# Nanobody substitutions against a Streptomyces TetR family protein

Target, a TetR family transcriptional regulator C-terminal domain-containing protein: MHTVMEKMDEEWKRIFTSLIEEGMARDEFHCADARAATWRITLFLDGLAVQMIARRGVPKKKKKEAAAWMREHAAAELGIDVESLGSRR

Starting nanobody (VHH): QVQLQESGGGLVQPGGSLRLSCAASGSFFFFLLMGWYRQAPGKQRELVAAIHILGLTKYADSVKGRFTISRDNAKNTVYLQMNSLKPEDTAVYYCTAEEPGGSPHYWGQGTQVTVSS

This is the structural model for those sequences.
Amino acid sequence: MHTVMEKMDEEWKRIFTSLIEEGMARDEFHCADARAATWRITLFLDGLAVQMIARRGVPKKKKKEAAAWMREHAAAELGIDVESLGSRR
Amino acid sequence: QVQLQESGGGLVQPGGSLRLSCAASGSFFFFLLMGWYRQAPGKQRELVAAIHILGLTKYADSVKGRFTISRDNAKNTVYLQMNSLKPEDTAVYYCTAEEPGGSPHYWGQGTQVTVSS
């Protein structure tokens, strides 16, 4: 179980990088390095999760703000407007 | 501490459709990735579809155009709409989820999908 979970974690990181590469190939994302973007976005989300856990009893409004920060940070890393996440015109 | 419960599997004729659901319960913050893997007898488990919390999706080439993954973050539920099913899609389908911060991936117990005449 532990070994299977380690393999799945590596696979999921490759999936995330692949998603970014696909967006770059379609000129939807503007970043220099999909793997680096994966790492920076992942580190931000991990850090945010730690902060939210450490501040127990986080109000619902603060959770909404954290969601906005996640989207804004990801958009910046991918070189797009935040409105472009999850859709294409 | 996290439980994933799949539903929606079953027996269907070729060309038919099924909708799989997977609801998460337990103690968690949020899931970075949710997805579906499948395993046919004698084969290795393979990715079918994954969806990131930011809305990005990934599909195996064999299911592109036929399957659609979506998630409802308010319900912590992921869905797999499977259309134009083929006998080759016969497998046990497993729901998975990953929290940020290096948490282990969680796996459901699986739901059988059988595509046969």

The starting site was largely helical and hydrophobic. Target Trp12, Ile15 and Phe16 formed one patch and Leu45, Ala49, Met52 and Met70 another, with acidic Asp9, Glu11, Glu22 and Asp46 nearby.

All structures and effects described here were predicted, and none came from measurement. Numbering is sequential along each chain and follows no antibody scheme. Each candidate carried substitutions in the working design, the best nanobody up to that point.

## 1. Leu33→Ser and Pro104→Leu

With Leu33→Ser and Pro104→Leu, predicted affinity decreased, and the starting design was retained. Leu33 in CDR1 had rested against target Trp12, while Pro104 in CDR3 had no consistent partner. The candidate could not be placed reliably on the target, so lost hydrophobic packing is only a possible explanation.

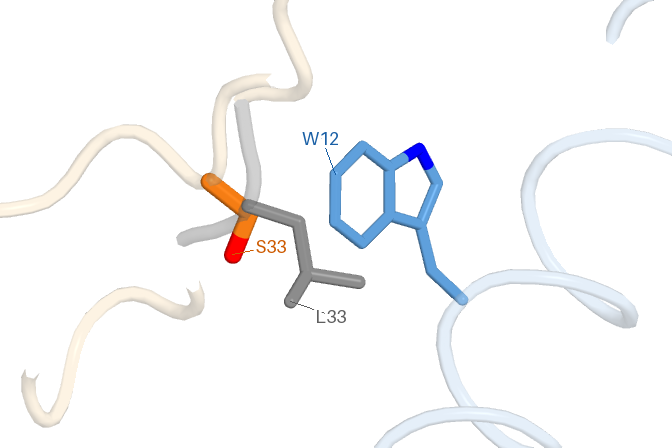
Leu33→Ser beside target Trp12, with the old side chain in gray, the new one in orange and the target in blue. Only one of the repeated predictions is pictured each time, with dashes for its possible hydrogen bonds; only those that persist from model to model count as bonds in the text.

## 2. Glu98→Arg and His105→Thr

Glu98→Arg and His105→Thr, both in CDR3, left predicted affinity about the same and were not kept. Arginine replaced a like-charge encounter with target Asp9 by a salt bridge. Threonine gave up histidine's contacts with that aspartate but hydrogen-bonded to target Trp12. Gains and losses may have cancelled.

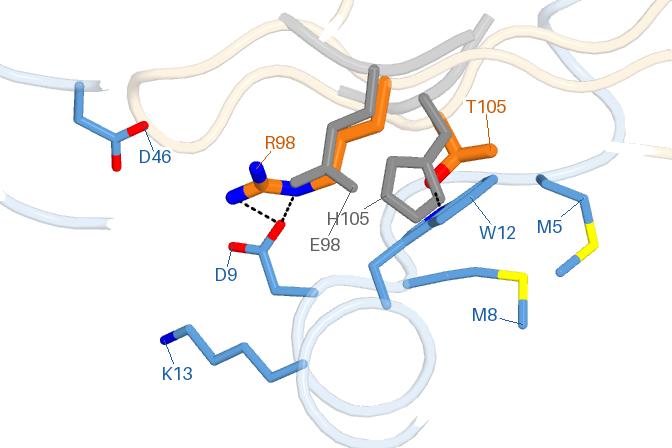
Glu98→Arg and His105→Thr near target Met8, Asp9 and Trp12.

## 3. Leu33→Met and Leu54→Ile

The calculation favored Leu33→Met with Leu54→Ile, and both entered the working design. Methionine preserved the contact with target Trp12. In CDR2, isoleucine still met target Ala74 but exchanged Met70 and Arg71 for Phe16 and Leu85. Its different branching may have suited that hydrophobic surface, although neither substitution was tested alone.

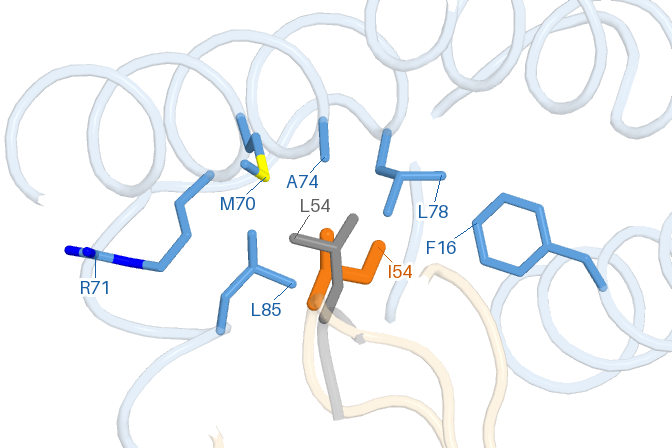
Leu54→Ile among target Phe16, Met70, Arg71, Ala74 and Leu85.

## 4. Phe28→Leu, Thr57→Ala and Glu98→Gln

Predicted affinity increased with Phe28→Leu, Thr57→Ala and Glu98→Gln, and all were carried forward. Neutral glutamine hydrogen-bonded to target Asp9 and stayed against Trp12, plausibly relieving repulsion without sacrificing packing. The other substitutions showed no obvious gain: binder position 28 lost its contact with target Ile53, and position 57 remained peripheral.

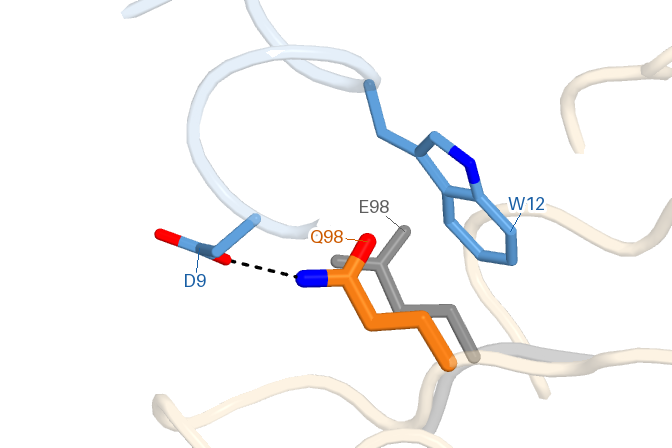
Glu98→Gln beside target Asp9 and Trp12.

## 5. Thr96→Trp and Pro100→Asn

Thr96→Trp with Pro100→Asn was disfavored by the calculation and discarded. Threonine had packed against target Trp12, and proline against target Asp46 and Ala49. Their replacements only grazed those residues, suggesting that CDR3 fitted less closely despite the added bulk.

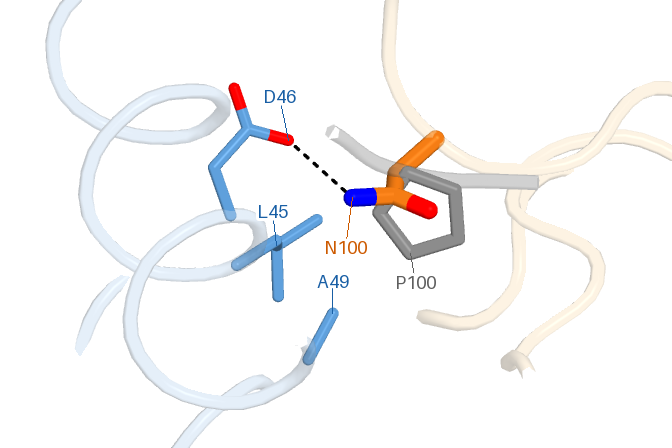
Pro100→Asn near target Leu45, Asp46 and Ala49.

## 6. Phe30→Leu and Pro100→Ser

Combining Phe30→Leu with Pro100→Ser made little difference to predicted affinity, so the working design stood. Phenylalanine had covered target Leu45, Ala49, Met52 and Met70, whereas leucine met Leu48 and Met52. Serine only brushed proline's former partners. The thinner contacts did not explain why the pair was tolerated.

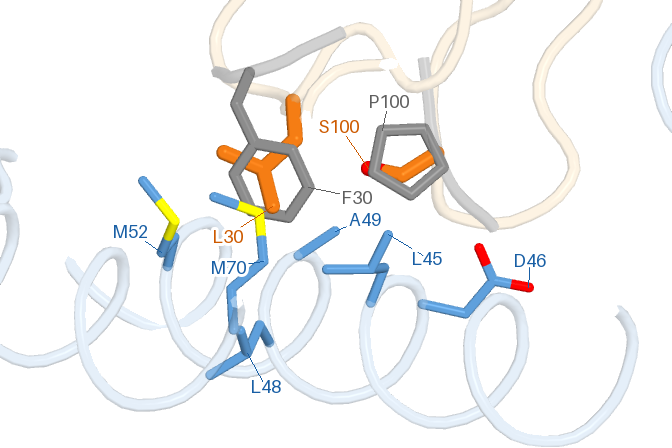
Phe30→Leu and Pro100→Ser with target Leu45, Asp46, Leu48, Ala49, Met52 and Met70.

## 7. Phe29→Arg and Phe30→Met

The CDR1 substitutions Phe29→Arg and Phe30→Met were roughly neutral in the calculation and were set aside. Arginine lost the contact with target Ile53 and found no lasting alternative, while methionine retained only target Ala49. A sizeable hydrophobic side chain at binder position 30 may have sufficed even without a ring.

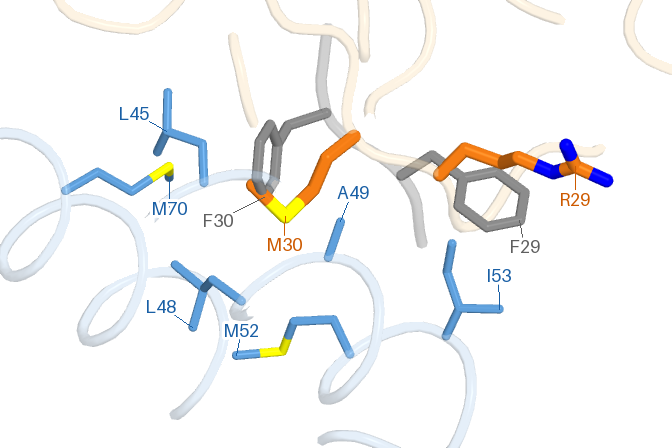
Phe29→Arg and Phe30→Met near target Ala49, Met52, Ile53 and Met70.

## 8. Phe29→Ala and His105→Thr

Phe29→Ala and His105→Thr increased predicted affinity and joined the working design. Alanine gave up target Ile53. Threonine left target Asp9, stayed against Met8 and Trp12, and added a hydrogen bond to Trp12. That bond may have helped, but the same substitution appeared in the neutral candidate 2, so the accompanying changes probably mattered.

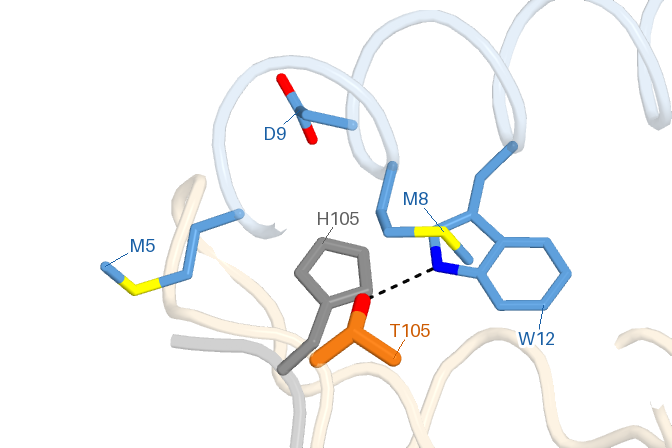
His105→Thr with target Met5, Met8, Asp9 and Trp12.

## 9. Pro104→Tyr

On its own, Pro104→Tyr was favored by the calculation and adopted. Proline had come to touch target Met5, and tyrosine extended that contact along Glu6 and Lys7. Removing proline's backbone constraint may also have helped CDR3 lie beside this strand. Elsewhere, binder Ala29, Ala50 and Leu56 gained packing against target Met52, Trp12 and Leu19, respectively, while binder Pro100 lost target Asp46.

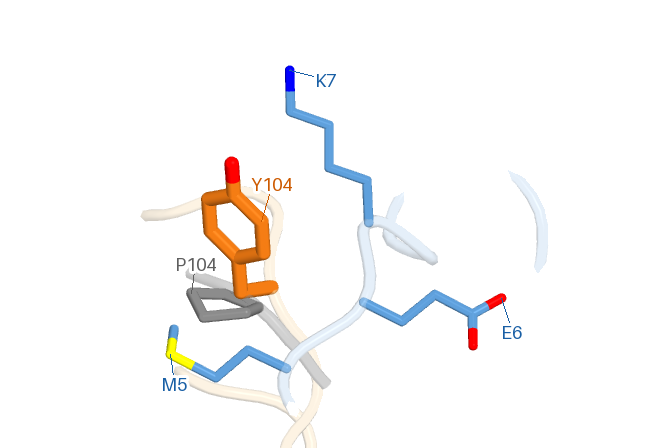
Pro104→Tyr alongside target Met5, Glu6 and Lys7.

## 10. Ala57→Thr and Thr105→Asp

Predicted affinity decreased with Ala57→Thr and Thr105→Asp, and neither was kept. Binder position 57 still made only glancing contact. Aspartate preserved the hydrogen bond to target Trp12 but lost the packing against it and the backbone bond to target Glu6. A carboxylate may have been poorly suited to this hydrophobic spot with acidic neighbors.

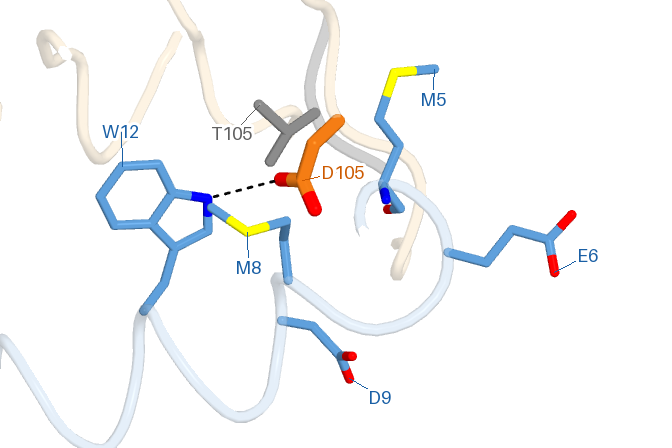
Thr105→Asp near target Glu6, Met8, Asp9 and Trp12.

## 11. Ser103→Asp and Tyr104→Leu

After Ser103→Asp and Tyr104→Leu, predicted affinity was essentially unchanged, and the working design stayed. Aspartate kept the backbone bond to target Met8 and added packing against Lys7, but lost the bond to Asp9 and brought a like charge near it. Leucine touched only target Lys7. These contacts did not readily account for the lack of a penalty.

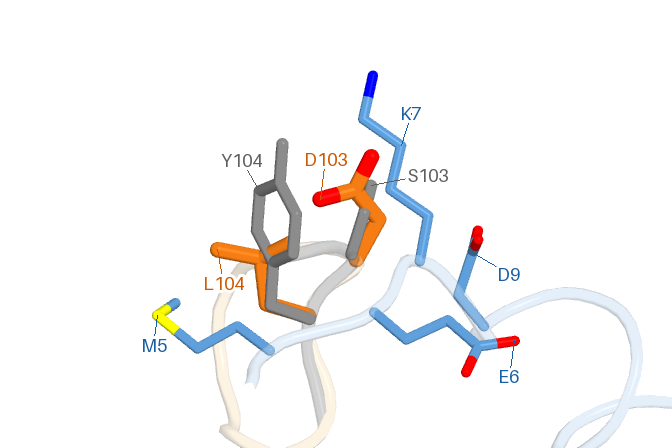
Ser103→Asp and Tyr104→Leu beside target Met5, Glu6, Lys7 and Asp9.

## 12. Phe30→Gly and Tyr104→Pro

The calculation disfavored Phe30→Gly with Tyr104→Pro, and the pair was dropped. Glycine left bare the hydrophobic target patch that phenylalanine had covered. Proline reached only target Met5, and binder Ser103 lost its backbone bond to target Met8. Because this reversed the favorable substitution of candidate 9, glycine could not be blamed alone.

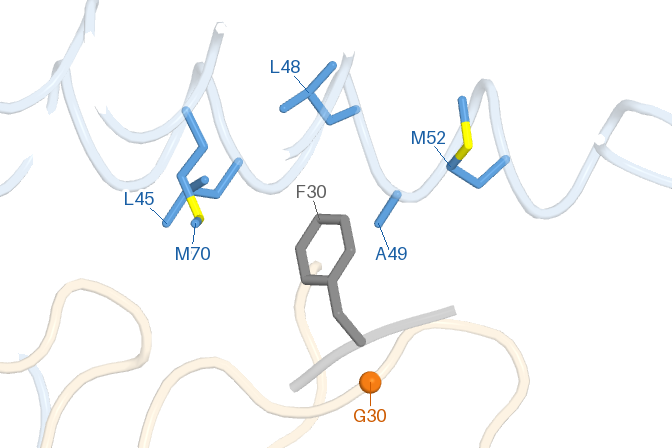
Phe30→Gly facing target Leu45, Leu48, Ala49, Met52 and Met70.

## 13. Ile54→Thr, Ser103→Gly and Tyr104→Trp

Together, Ile54→Thr, Ser103→Gly and Tyr104→Trp decreased predicted affinity and were rejected. Threonine gained a backbone hydrogen bond to target Arg71 but lost Phe16. Glycine lost the backbone bonds to target Met8 and Asp9, while tryptophan retained tyrosine's partners. Reduced hydrophobic packing in CDR2 or a more flexible CDR3 could have been responsible.

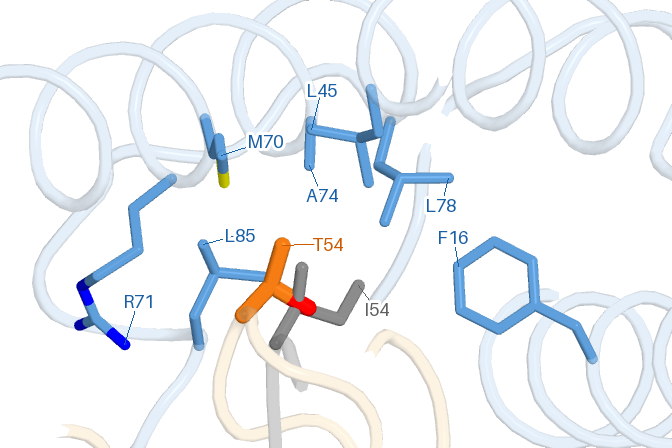
Ile54→Thr near target Phe16, Arg71 and Ala74.

## 14. Phe30→Asn and Tyr104→Phe

Phe30→Asn with Tyr104→Phe was disfavored by the calculation, leaving the working design in place. Phenylalanine at 104 still lay along target Met5, Glu6 and Lys7, but polar asparagine made no persistent contact. Lost packing around target Leu45 and Met52 therefore seemed the likelier cause.

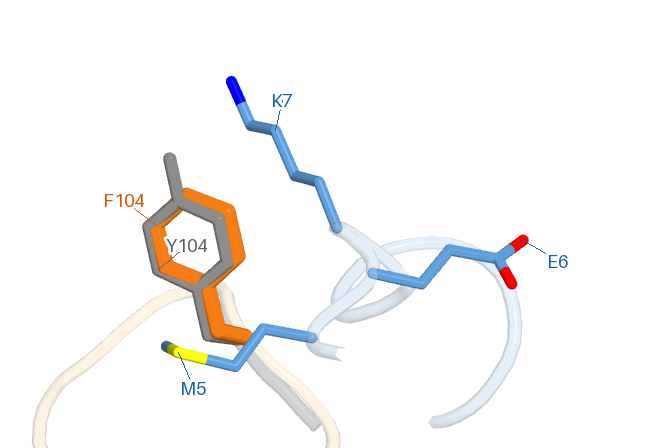
Tyr104→Phe alongside target Met5, Glu6 and Lys7.

## 15. Lys58→Pro and Thr105→Arg

Lys58→Pro and Thr105→Arg decreased predicted affinity sharply and were discarded. Proline still touched target Ile15 and Leu19 but removed the salt bridge to Glu22, and it may have strained CDR2. Arginine formed a salt bridge with target Glu11 while losing both packing and hydrogen bonding to Trp12. The new charge pair apparently could not offset the losses.

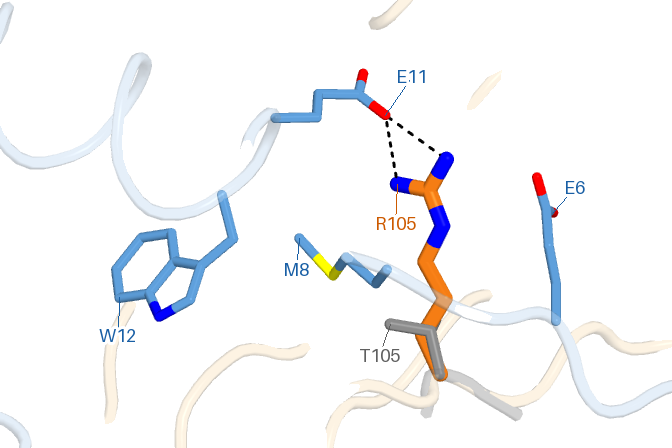
Thr105→Arg with target Glu6, Met8, Glu11 and Trp12.

## 16. Phe30→Trp and Ala50→Trp

The calculation strongly disfavored Phe30→Trp with Ala50→Trp, so neither was retained. Binder Trp30 reached target Ala66 but lost Leu45 and Met70. Binder Trp50 spread beyond target Trp12 to Glu11 and Ile15, while framework Tyr37 lost its packing against Trp12. The large rings may have crowded an already close fit.

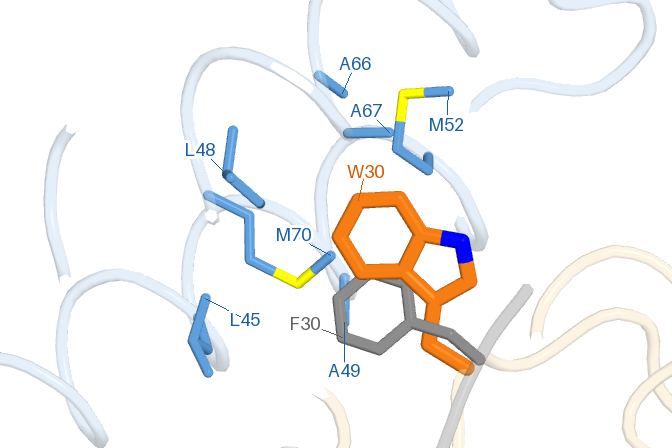
Phe30→Trp among target Leu45, Leu48, Ala49, Met52, Ala66 and Met70.

## 17. Phe30→Ala and Ser103→Asn

With Phe30→Ala and Ser103→Asn, predicted affinity decreased, and the candidate was not adopted. Alanine had no stable hold on the hydrophobic patch, probably because it was too short. Asparagine kept the backbone bond to target Met8 and touched Lys7, but its loss of Asp9 may also have contributed.

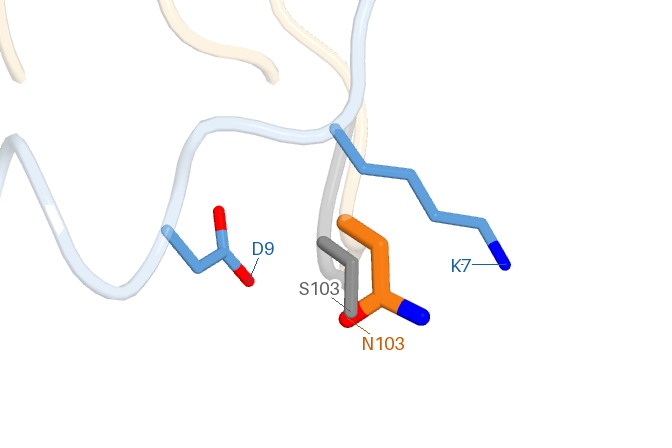
Ser103→Asn beside target Lys7 and Asp9.

## The final design

The best design was candidate 9, whose predicted affinity was far above that of the start. It carried Phe28→Leu, Phe29→Ala, Leu33→Met, Leu54→Ile, Thr57→Ala, Glu98→Gln, Pro104→Tyr and His105→Thr, and its interface was modelled with confidence.

Final nanobody: QVQLQESGGGLVQPGGSLRLSCAASGSLAFFLMMGWYRQAPGKQRELVAAIHIIGLAKYADSVKGRFTISRDNAKNTVYLQMNSLKPEDTAVYYCTAQEPGGSYTYWGQGTQVTVSS

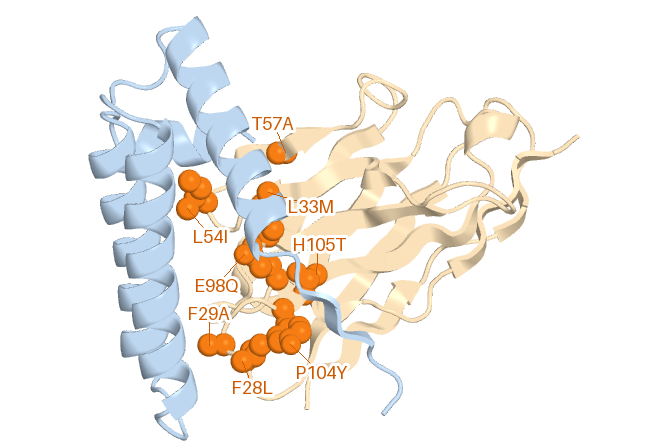
The final complex, with the target in pale blue, the binder in pale orange and side chains that differ from the start as orange spheres.

## What the predictions favor against this target

On the helical surface, the predictions favored hydrophobic side chains of fitting size. Binder Phe30 covered target Leu45, Leu48, Ala49, Met52 and Met70. Leucine and methionine were tolerated there, whereas every candidate with glycine, alanine, asparagine or tryptophan was disfavored. Binder Met33 and the small Ala50 met target Trp12, and binder Ile54 met target Phe16.

Along the target's N-terminal stretch, the favored CDR3 made backbone hydrogen bonds through Ser103 and Thr105, with the threonine also engaging target Trp12. Tyrosine was preferred to proline at binder position 104, and leucine appeared tolerable. Near the acidic residues, the favored design placed neutral Gln98 by target Asp9 and paired Lys58 with target Glu22.

The predictions argued against proline at binder position 58, tryptophan at 50 or 96, small polar residues at 33 or 54, glycine at 103 and charge at 105. Only Pro104→Tyr was tested alone, so the other preferences remain inferences from combined substitutions.